The target is the DUF6968 domain-containing protein from Moraxellaceae, modelled with this sequence: MTQQDSKEKETVKYVIAERQLLAKMRSGEVRLIKMQIGLPEPVESKWEAEIALDGLYPNVVKVPGVDSFQCLNLSFGVVRTALEKFVEAGGQLYWKDGSGPLGLVDLFS
The binder is a minibinder of 91 residues, and its starting sequence is: ESEIEKELRKELKKKLKSQEKAKKNGNKDAKIVIDLLKELLKKKGDEQTKYVSKFLSDNKDDLQSGKLYKSYSDINKVITAVQAYNLMREN

Predicted structure:
């Protein structure tokens, strides 16, 4: 049993949007990854939505907004920015069937 | 300091220089973005996330009304950068 097995993995609680892609690491390793955006919920005087790139990064982050609209708009921006940085670092993205490489302009158009 | 933190700080400094130029060129709304960026550069990790939340709460009406229309996109880009780098961090 590893230390990873003793820790609970963070997950998006209420997924409202998701898509699977293939990510080719700079090492050549290919992973199935899942983009997830969670339901925006009011928290105190603002809104928050959970975001994950499951299979690519281990974290779930909370994206704040002044209303649910900004929350979702920023959530898509966070996913796009993180994928852009992955590609800039030498990664490649493909559609789930392996076709590609995928351009982020096409995905977020 | 991690590589992710260095990259985020570099990105925030780049945005700060851009906003300072915009202020010189007449964008009065740049001041609020400059202040946001300066505060974020003093902080790291969870402190940055907490400050973003405070900033949104403090400026909610202005962000919803259109009063900050000239800098709305830039504010969104700052928040997006902070949260994207949080996503990329290893714990």
All structures and binding outcomes reported here are computed, not measured; however plausible, they remain predictions.

## Trial 1: Thr80→Leu and Asn91→Leu

Once Thr80→Leu and Asn91→Leu are made, the binder is predicted to grip the target more loosely than the starting design, which remains the current lead. Position 80 lies on helix 4, where both threonine and leucine rest against the target's Gly77 and Val78. Asn91, in the closing loop, hydrogen-bonds to the target's Asn59; Leu91 only grazes Asn59 and Lys7. Binder Gln83 also loses its hydrogen bond to the backbone of target Lys62. The lost polar contacts probably matter, since leucine's side chain cannot hydrogen-bond, but the two changes are not separated.

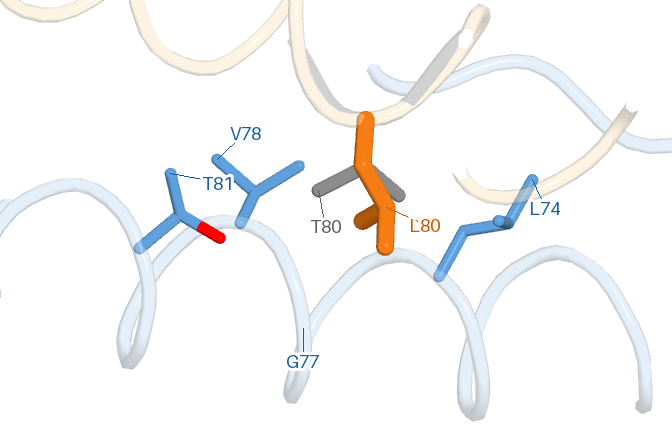
Close-up of Thr80→Leu beside target residues Leu74, Gly77, Val78 and Thr81, with the old side chain gray, the new one orange and the target blue. In every panel, a dashed line is a polar contact in that particular model; a bond that most other predictions lack is treated as absent in the text.

## Trial 2: Thr49→Val, Ile79→Val and Gln83→Arg

Consider Thr49→Val, Ile79→Val and Gln83→Arg together. Relative to the current lead, the predicted affinity for the target is lowered, and the starting design stays in place. Position 49, on helix 3, has no lasting target contact in either form. On helix 4, Val79 keeps Ile79's contact with target Leu74 and adds Pro64. Arg83 retains the side-chain hydrogen bond to the backbone of Lys62 and the contact with Pro64, and adds Val61. The losses fall elsewhere: binder Leu56 leaves Gly65 and Val66, and Gln64 gives up its hydrogen bond to Asp67. These may explain the result, though no single change can be blamed.

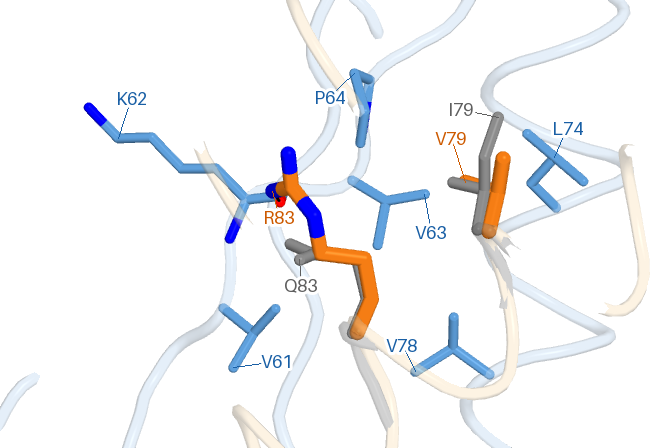
Close-up of Gln83→Arg and Ile79→Val, with target residues Val61, Lys62, Val63, Pro64, Leu74 and Val78.

## Trial 3: Ser57→Trp, Ala84→Leu and Leu87→Ser

The predicted grip of the Ser57→Trp, Ala84→Leu, Leu87→Ser variant on the target loosens, so none of the three is carried forward. On helix 3, Ser57 hydrogen-bonds to target Ser45, whereas Trp57 merely lies against it. On helix 4, Leu84 keeps Thr81 and adds Ala82. Leu87 touches target Leu53 and Val61; Ser87 loses Leu53 but keeps its backbone hydrogen bond to Asn59. Nearby, binder Met88 leaves Ala82 and Lys85. A new salt bridge from binder Glu7 to Lys85 does not offset the decline. The small, polar serine is plausibly a poor filler at position 87, but the changes come as a set.

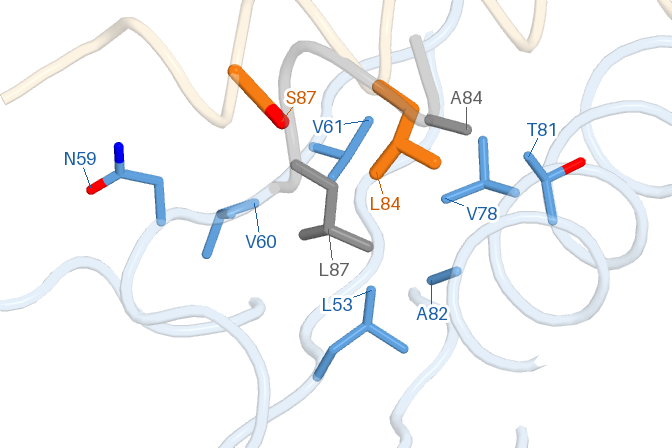
Close-up of Leu87→Ser and Ala84→Leu, with target residues Leu53, Asn59, Val60, Val61, Val78, Thr81 and Ala82.

## Trial 4: Lys60→Val, Thr80→Asp and Ala84→Asn

Against the target, the Lys60→Val, Thr80→Asp, Ala84→Asn form is expected to perform worse than the current lead, which is kept. On helix 3, Lys60 lies along target Val66, while Val60 scarcely meets it. On helix 4, Asp80 gains hydrogen bonds to Thr81 and the backbone of Val78 but loses Gly77. Asn84 hydrogen-bonds to the backbones of Val78 and Ala82. Helix 4 thus gains polar contacts without a predicted benefit. One possible reason is the cost of placing polar groups against a largely nonpolar surface; the weakened contact at position 60 may also contribute.

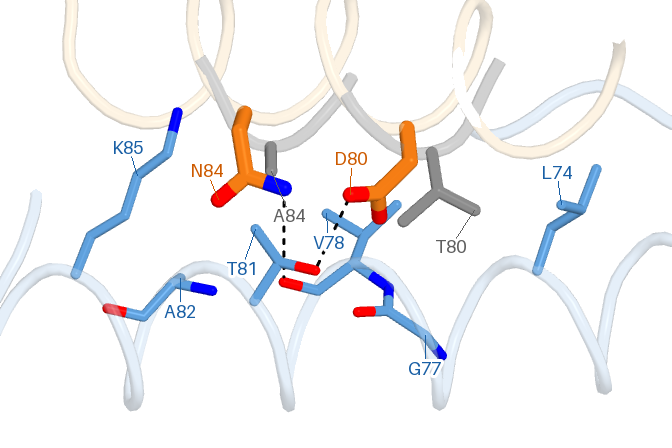
Close-up of Thr80→Asp and Ala84→Asn, with target residues Leu74, Gly77, Val78, Thr81, Ala82 and Lys85.

## Trial 5: Leu56→Asn and Tyr72→Phe

The binder with Leu56→Asn and Tyr72→Phe underperforms the current lead in the predictions, and the starting design is retained. Leu56, on helix 3, covers target Pro64, Gly65 and Val66; Asn56 keeps only Val66. Tyr72, at the start of helix 4, just brushes target Gln70, and Phe72 has no lasting contact at all. Because position 72 contributes so little beforehand, the change at 56 is the likelier source of the loss: a polar amide replaces a greasy side chain over a mostly nonpolar patch.

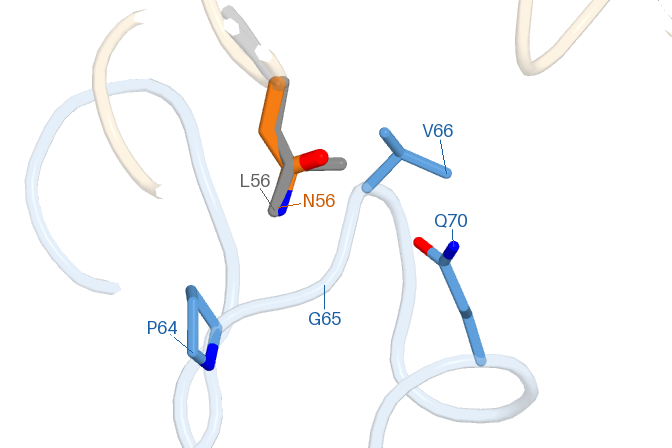
Close-up of Leu56→Asn, with target residues Pro64, Gly65, Val66 and Gln70.

## Trial 6: Leu63→Val, Asn76→Phe and Met88→Val

For the Leu63→Val, Asn76→Phe, Met88→Val variant, binding to the target probably deteriorates by a large margin, and the lead does not change. Val63, on helix 3, still meets target Val66. On helix 4, Phe76 touches Gln70 and Leu74 but loses Asn76's hydrogen bond to Gln70. Met88 spans target Tyr57, Ala82 and Lys85, and the shorter Val88 no longer reaches Lys85. Binder Ile79 also leaves Leu74, and Gln64 loses its hydrogen bond to Asp67. Lost reach at 88 and lost polarity at 76 are both reasonable suspects, and the trial cannot rank them.

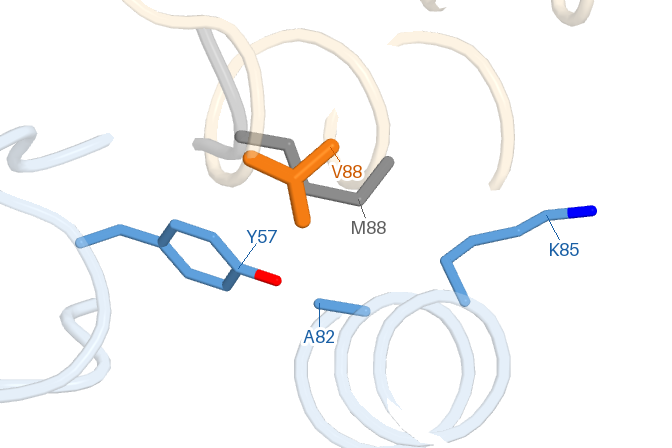
Close-up of Met88→Val, with target residues Tyr57, Ala82 and Lys85.

## Trial 7: Lys60→Gly and Gln83→Arg

Once Lys60→Gly and Gln83→Arg are made, the binder is predicted to grip the target far more loosely than the current lead does, so the starting design stands. Gly60 has no side chain and only grazes target Val66, where Lys60 had a firm contact. Arg83 again keeps its hydrogen bond to the backbone of Lys62 and touches Val61, Pro64 and Val78, a wider reach than glutamine's. The contacts at 83 therefore do not explain the fall. Glycine's missing side chain, and its tendency to loosen a helix, may do so in part.

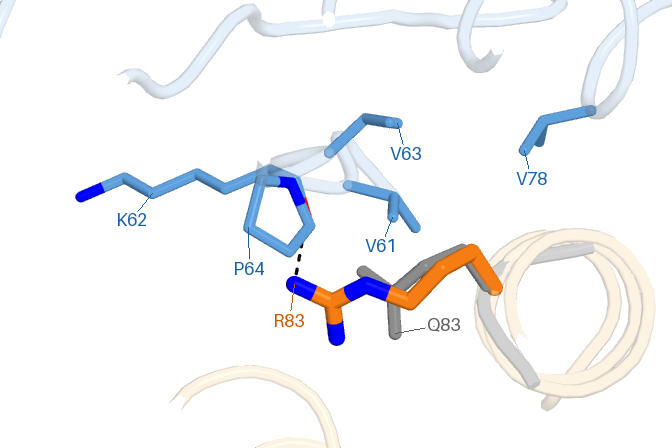
Close-up of Gln83→Arg, with target residues Val61, Lys62, Val63, Pro64 and Val78.

## Trial 8: Ser57→Ile and Lys60→Asn

Consider Ser57→Ile and Lys60→Asn, both on helix 3. Relative to the current lead, the predicted affinity of this binder is neither raised nor lowered, and the changes are not carried forward. Ile57 trades the hydrogen bond to target Ser45 for contact with Lys46. Asn60 still rests against Val66, as Lys60 does. Binder Gln64 loses its hydrogen bond to Asp67, while Gln83 gains Val78. Gains and losses appear to balance, which suggests that neither the serine nor the lysine is indispensable here.

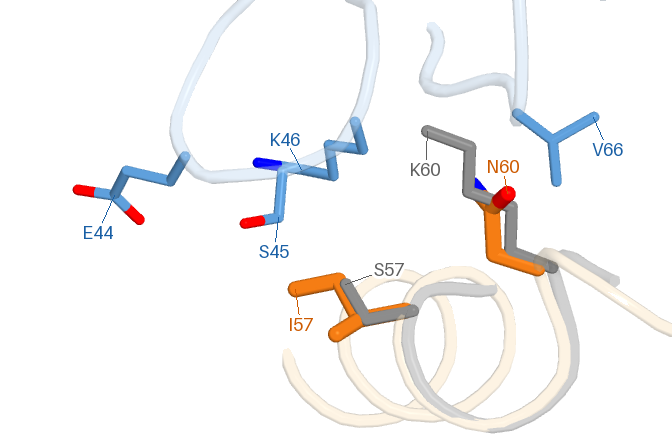
Close-up of Ser57→Ile and Lys60→Asn, with target residues Glu44, Ser45, Lys46 and Val66.

## Trial 9: Ser53→Asp and Leu56→Lys

The predicted grip of the Ser53→Asp, Leu56→Lys variant on the target loosens markedly, and the starting design remains the lead. On helix 3, Ser53 rests on target Lys46, but Asp53 only skims Lys46 and Pro64. Lys56 forms hydrogen bonds to Gln70 and the backbone of Pro64, yet gives up Leu56's nonpolar contacts with Pro64, Gly65 and Val66. Hydrogen bonds from binder Ser57, Gln64 and Asn76 disappear as well. A charged side chain is probably a poor substitute for leucine in this patch, although Asp53 may share the blame.

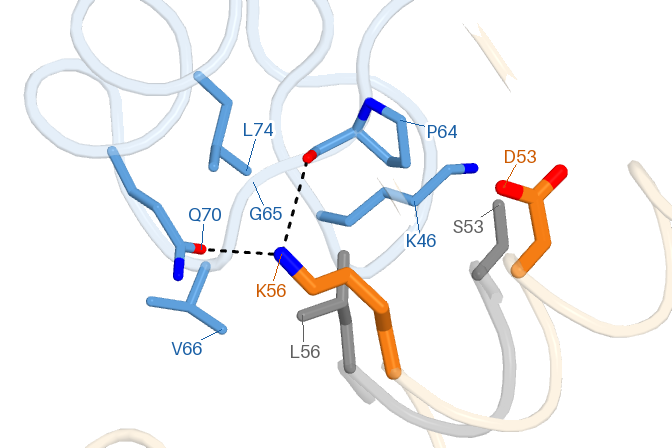
Close-up of Leu56→Lys and Ser53→Asp, with target residues Lys46, Pro64, Gly65, Val66, Gln70 and Leu74.

## Trial 10: Lys60→Ile, Glu90→His and Asn91→Leu

Against the target, the Lys60→Ile, Glu90→His, Asn91→Leu form is predicted to perform much worse than the current lead, which is unchanged. Ile60 still lies against target Val66. In the closing loop, His90 only brushes Pro58 and Asn59, much as Glu90 brushes Asn59, while Leu91 loses the hydrogen bond to Asn59 entirely. On helix 3, binder Ser53 leaves Lys46, Leu56 leaves Val66, and Gln64 loses its bond to Asp67. The lost polar contact at 91 may contribute, but the contacts do not fully account for so large a drop.

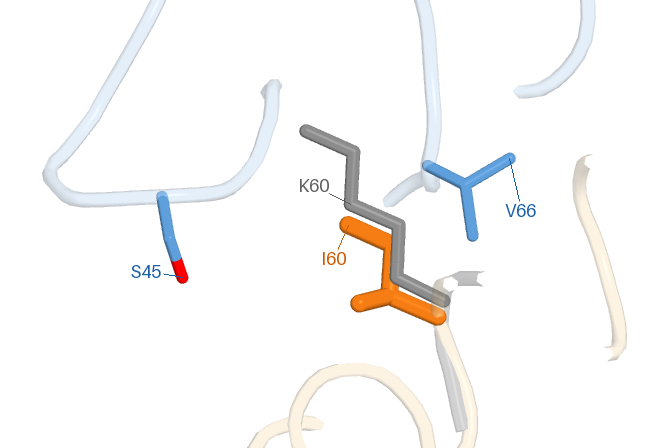
Close-up of Lys60→Ile, with target residues Ser45 and Val66.

## Trial 11: Leu56→Met and Arg89→Ala

The binder with Leu56→Met and Arg89→Ala matches the current lead in predicted binding, so the starting design is kept. Met56 holds target Pro64, Gly65 and Val66 and also reaches Lys46 and Gln70. Arg89, in the closing loop, hydrogen-bonds to Asn59 through its backbone, and Ala89 does the same. The binder's Ser57 and Gln64 lose their hydrogen bonds to Ser45 and Asp67. Methionine is nonpolar and similar in size to leucine, which probably explains why it is tolerated at position 56.

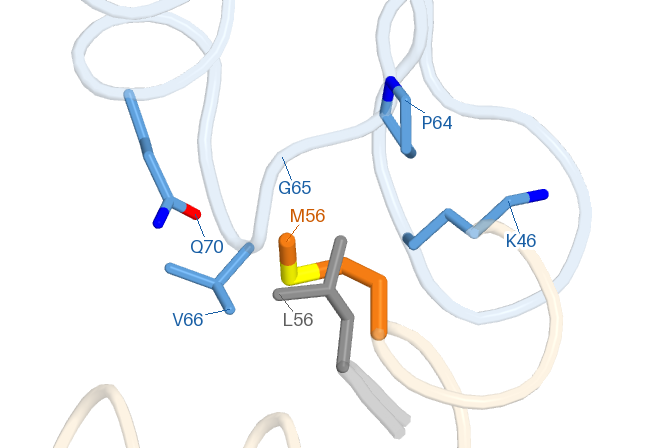
Close-up of Leu56→Met, with target residues Lys46, Pro64, Gly65, Val66 and Gln70.

## Trial 12: Ser53→Asp and Leu56→Asn

For the Ser53→Asp, Leu56→Asn variant, binding to the target probably deteriorates, and neither change is adopted. Asp53 now forms a salt bridge with target Lys46, a sensible pairing of opposite charges. Beside it, however, Asn56 only grazes Pro64, Gly65 and Val66, which Leu56 covers well. The new salt bridge evidently does not make up the deficit in the model, and the likely reason is the loss of nonpolar contact at 56.

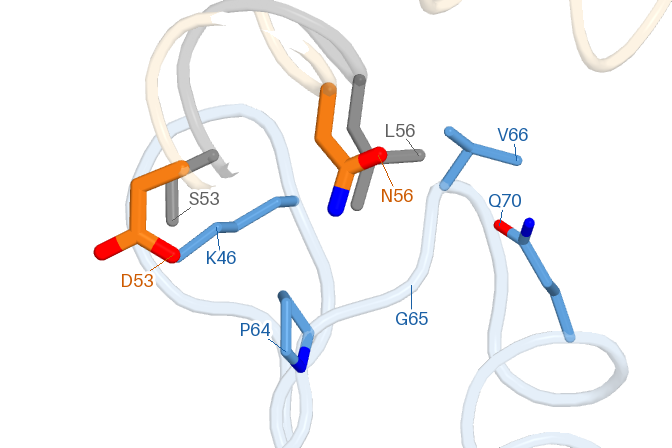
Close-up of Leu56→Asn and Ser53→Asp, with target residues Lys46, Pro64, Gly65, Val66 and Gln70.

## Trial 13: Tyr72→Lys and Asn76→Arg

Once Tyr72→Lys and Asn76→Arg are made, the binder is expected to grip the target more loosely than the current lead does, and the starting design holds its place. Both positions are on helix 4. Lys72 has no lasting contact, where Tyr72 had only a faint one with target Gln70. Arg76 still touches Leu74 but loses Asn76's hydrogen bond to Gln70. Binder Ile79 also leaves Leu74, and Gln83 leaves Pro64. The lost hydrogen bond at 76 is a plausible cause, though not an isolated one.

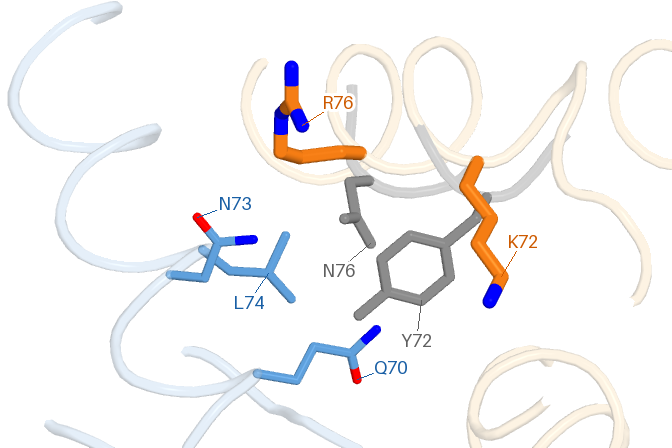
Close-up of Asn76→Arg and Tyr72→Lys, with target residues Gln70, Asn73 and Leu74.

## Trial 14: Leu63→Met and Gln64→Met

Consider Leu63→Met and Gln64→Met, neighbors on helix 3. Relative to the current lead, the predicted affinity is neither raised nor lowered, and the starting design continues. Met63 and Met64 both stay against target Val66, but Met64 cannot reproduce Gln64's hydrogen bond to Asp67. Binder Ser53 gains a hydrogen bond to Lys46, and Asn86 gains contact with Val61. Retained nonpolar contact with Val66 probably helps to offset the lost polar one.

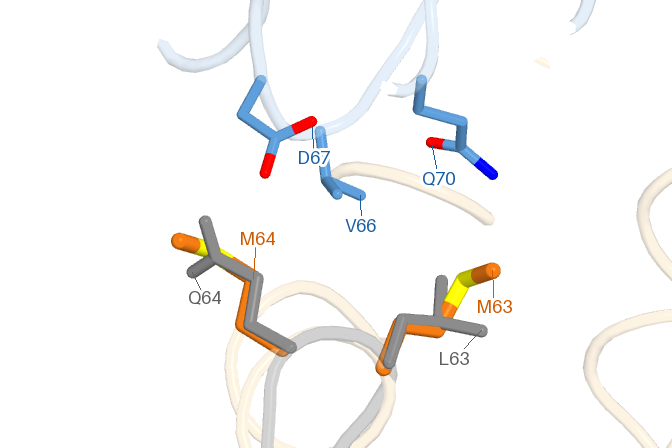
Close-up of Gln64→Met and Leu63→Met, with target residues Val66, Asp67 and Gln70.

## Trial 15: Ser53→Gly, Leu56→Asn and Leu87→Tyr

The predicted grip of the Ser53→Gly, Leu56→Asn, Leu87→Tyr variant on the target loosens greatly, and the lead is again unchanged. Tyr87 makes far more contacts than Leu87, spreading from target Ile51 to Val61 and hydrogen-bonding to the backbones of Leu53 and Asn59. Meanwhile Gly53 loses Lys46, Asn56 keeps only Val66, and the hydrogen bonds from binder Ser57 and Gln83 vanish. The thinner contact along helix 3 may outweigh the gains at 87, but how much each change costs is unclear.

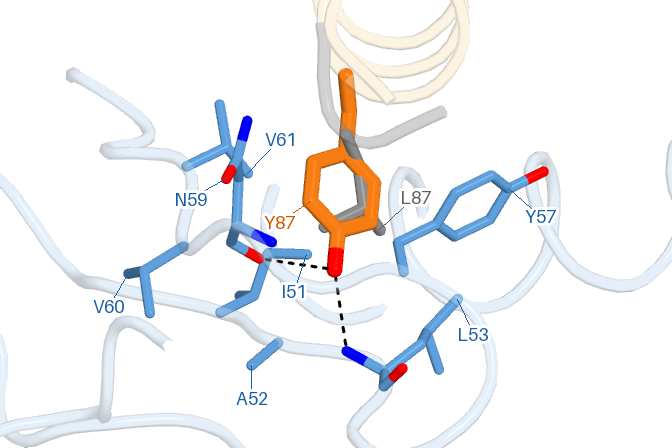
Close-up of Leu87→Tyr, with target residues Ile51, Ala52, Leu53, Tyr57, Asn59, Val60 and Val61.

## Trial 16: Ser53→Ala, Gln64→Tyr and Tyr72→Phe

Against the target, the Ser53→Ala, Gln64→Tyr, Tyr72→Phe form is predicted to perform far worse than the current lead, so the starting design is retained. Ala53 still touches target Lys46, and Phe72 brushes Gln70 just as Tyr72 does. Tyr64 lies against Val66 and Asp67 and hydrogen-bonds to the backbone of Val66, but binder Leu56 loses both Gly65 and Val66. The bulk of tyrosine may disturb its neighbor; the contacts alone do not settle the matter.

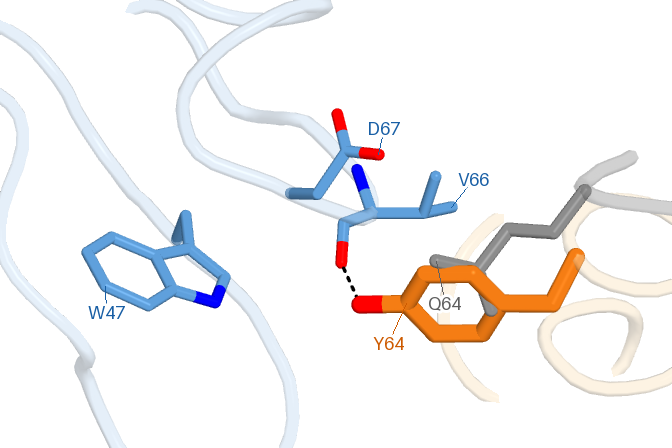
Close-up of Gln64→Tyr, with target residues Trp47, Val66 and Asp67.

## Trial 17: Glu11→Asp, Ser57→Asp and Thr80→Ala

The binder with Glu11→Asp, Ser57→Asp and Thr80→Ala outbinds the current lead in the predictions, and all three changes are carried forward. On helix 1, Glu11 barely meets target Lys85, whereas Asp11 forms a salt bridge with it. On helix 3, Asp57 keeps the hydrogen bond to Ser45 and adds a salt bridge to Lys46. Ala80 holds the same Gly77 and Val78 contacts as threonine. Binder Leu56 gains Lys46 but leaves Gly65, and Gln83 exchanges Pro64 for Val78. The two new pairings of opposite charge are the likeliest reason, though the trial does not divide the credit.

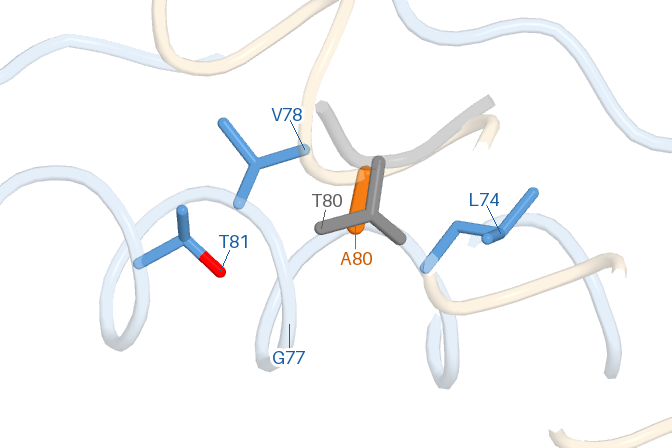
Close-up of Thr80→Ala, with target residues Leu74, Gly77, Val78 and Thr81.

## Trial 18: Ser53→Arg and Gln83→Tyr

For the Ser53→Arg, Gln83→Tyr variant, binding to the target probably improves on the current lead, now the Asp11, Asp57, Ala80 design, and both changes are kept. Ser53 has a single hydrogen bond to target Lys46. Arg53 lies along Lys46 and Pro64, forms a salt bridge with Glu48 and hydrogen-bonds to the backbone of Lys62. On helix 4, Gln83 touches Val63 and Val78; Tyr83 keeps both and adds Lys62 and Pro64. Longer reach with a matching charge at 53, and a broad aromatic face at 83, plausibly act together, but their shares are unknown.

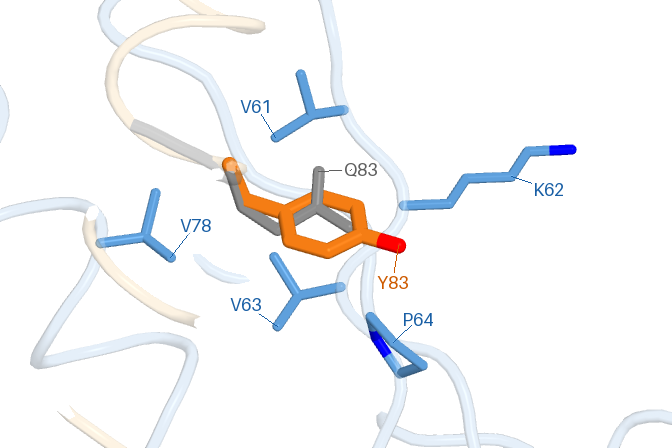
Close-up of Gln83→Tyr, with target residues Val61, Lys62, Val63, Pro64 and Val78.

## The final design

The last lead is the overall best. It carries Glu11→Asp, Ser53→Arg, Ser57→Asp, Thr80→Ala and Gln83→Tyr, and is predicted to bind far better than the starting design: ESEIEKELRKDLKKKLKSQEKAKKNGNKDAKIVIDLLKELLKKKGDEQTKYVRKFLDDNKDDLQSGKLYKSYSDINKVIAAVYAYNLMREN

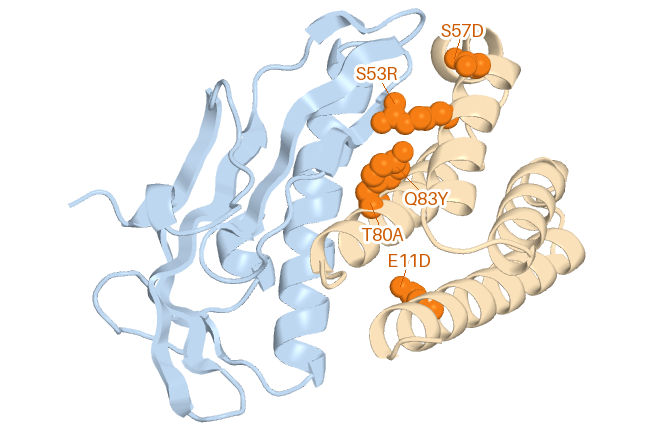
The whole final complex, target pale blue and binder pale orange, with the side chains that differ from the start as orange spheres.

## What this target wants from a binder

The predictions favor a nonpolar core edged with matched charges. On helix 3, position 56 needs a nonpolar side chain over target Pro64 and Val66: leucine serves, methionine is tolerated, and every trial with asparagine or lysine there falls. Positions 63 and 64 also lean on Val66; methionine is tolerated at both, while valine at 63 and tyrosine at 64 appear only in trials that fall sharply. Position 60 accepts lysine or asparagine, but valine, glycine and isoleucine all occur in losing sets.

At the charged edge, the predictions favor aspartate at 57 facing Lys46, arginine at 53 facing Glu48, and aspartate at 11 facing Lys85. Aspartate at 53 does not rescue a binder that has lost Leu56.

On helix 4, position 83 favors tyrosine against Lys62, Val63, Pro64 and Val78; arginine falls in both its trials despite good contacts. Small residues suit 80 and 84, beside Val78 and Thr81, since larger or more polar replacements there appear only in losing sets. Asparagine at 76, leucine at 87 and methionine at 88 are best kept, as each replacement tried coincides with a loss. In the closing loop, leucine at 91 is best avoided, while position 89 works through its backbone and tolerates alanine.

Most of these lessons come from changes made together, so they are leanings rather than rules. The safest is to protect the nonpolar contact at 56 first, then add charges where the target offers a partner.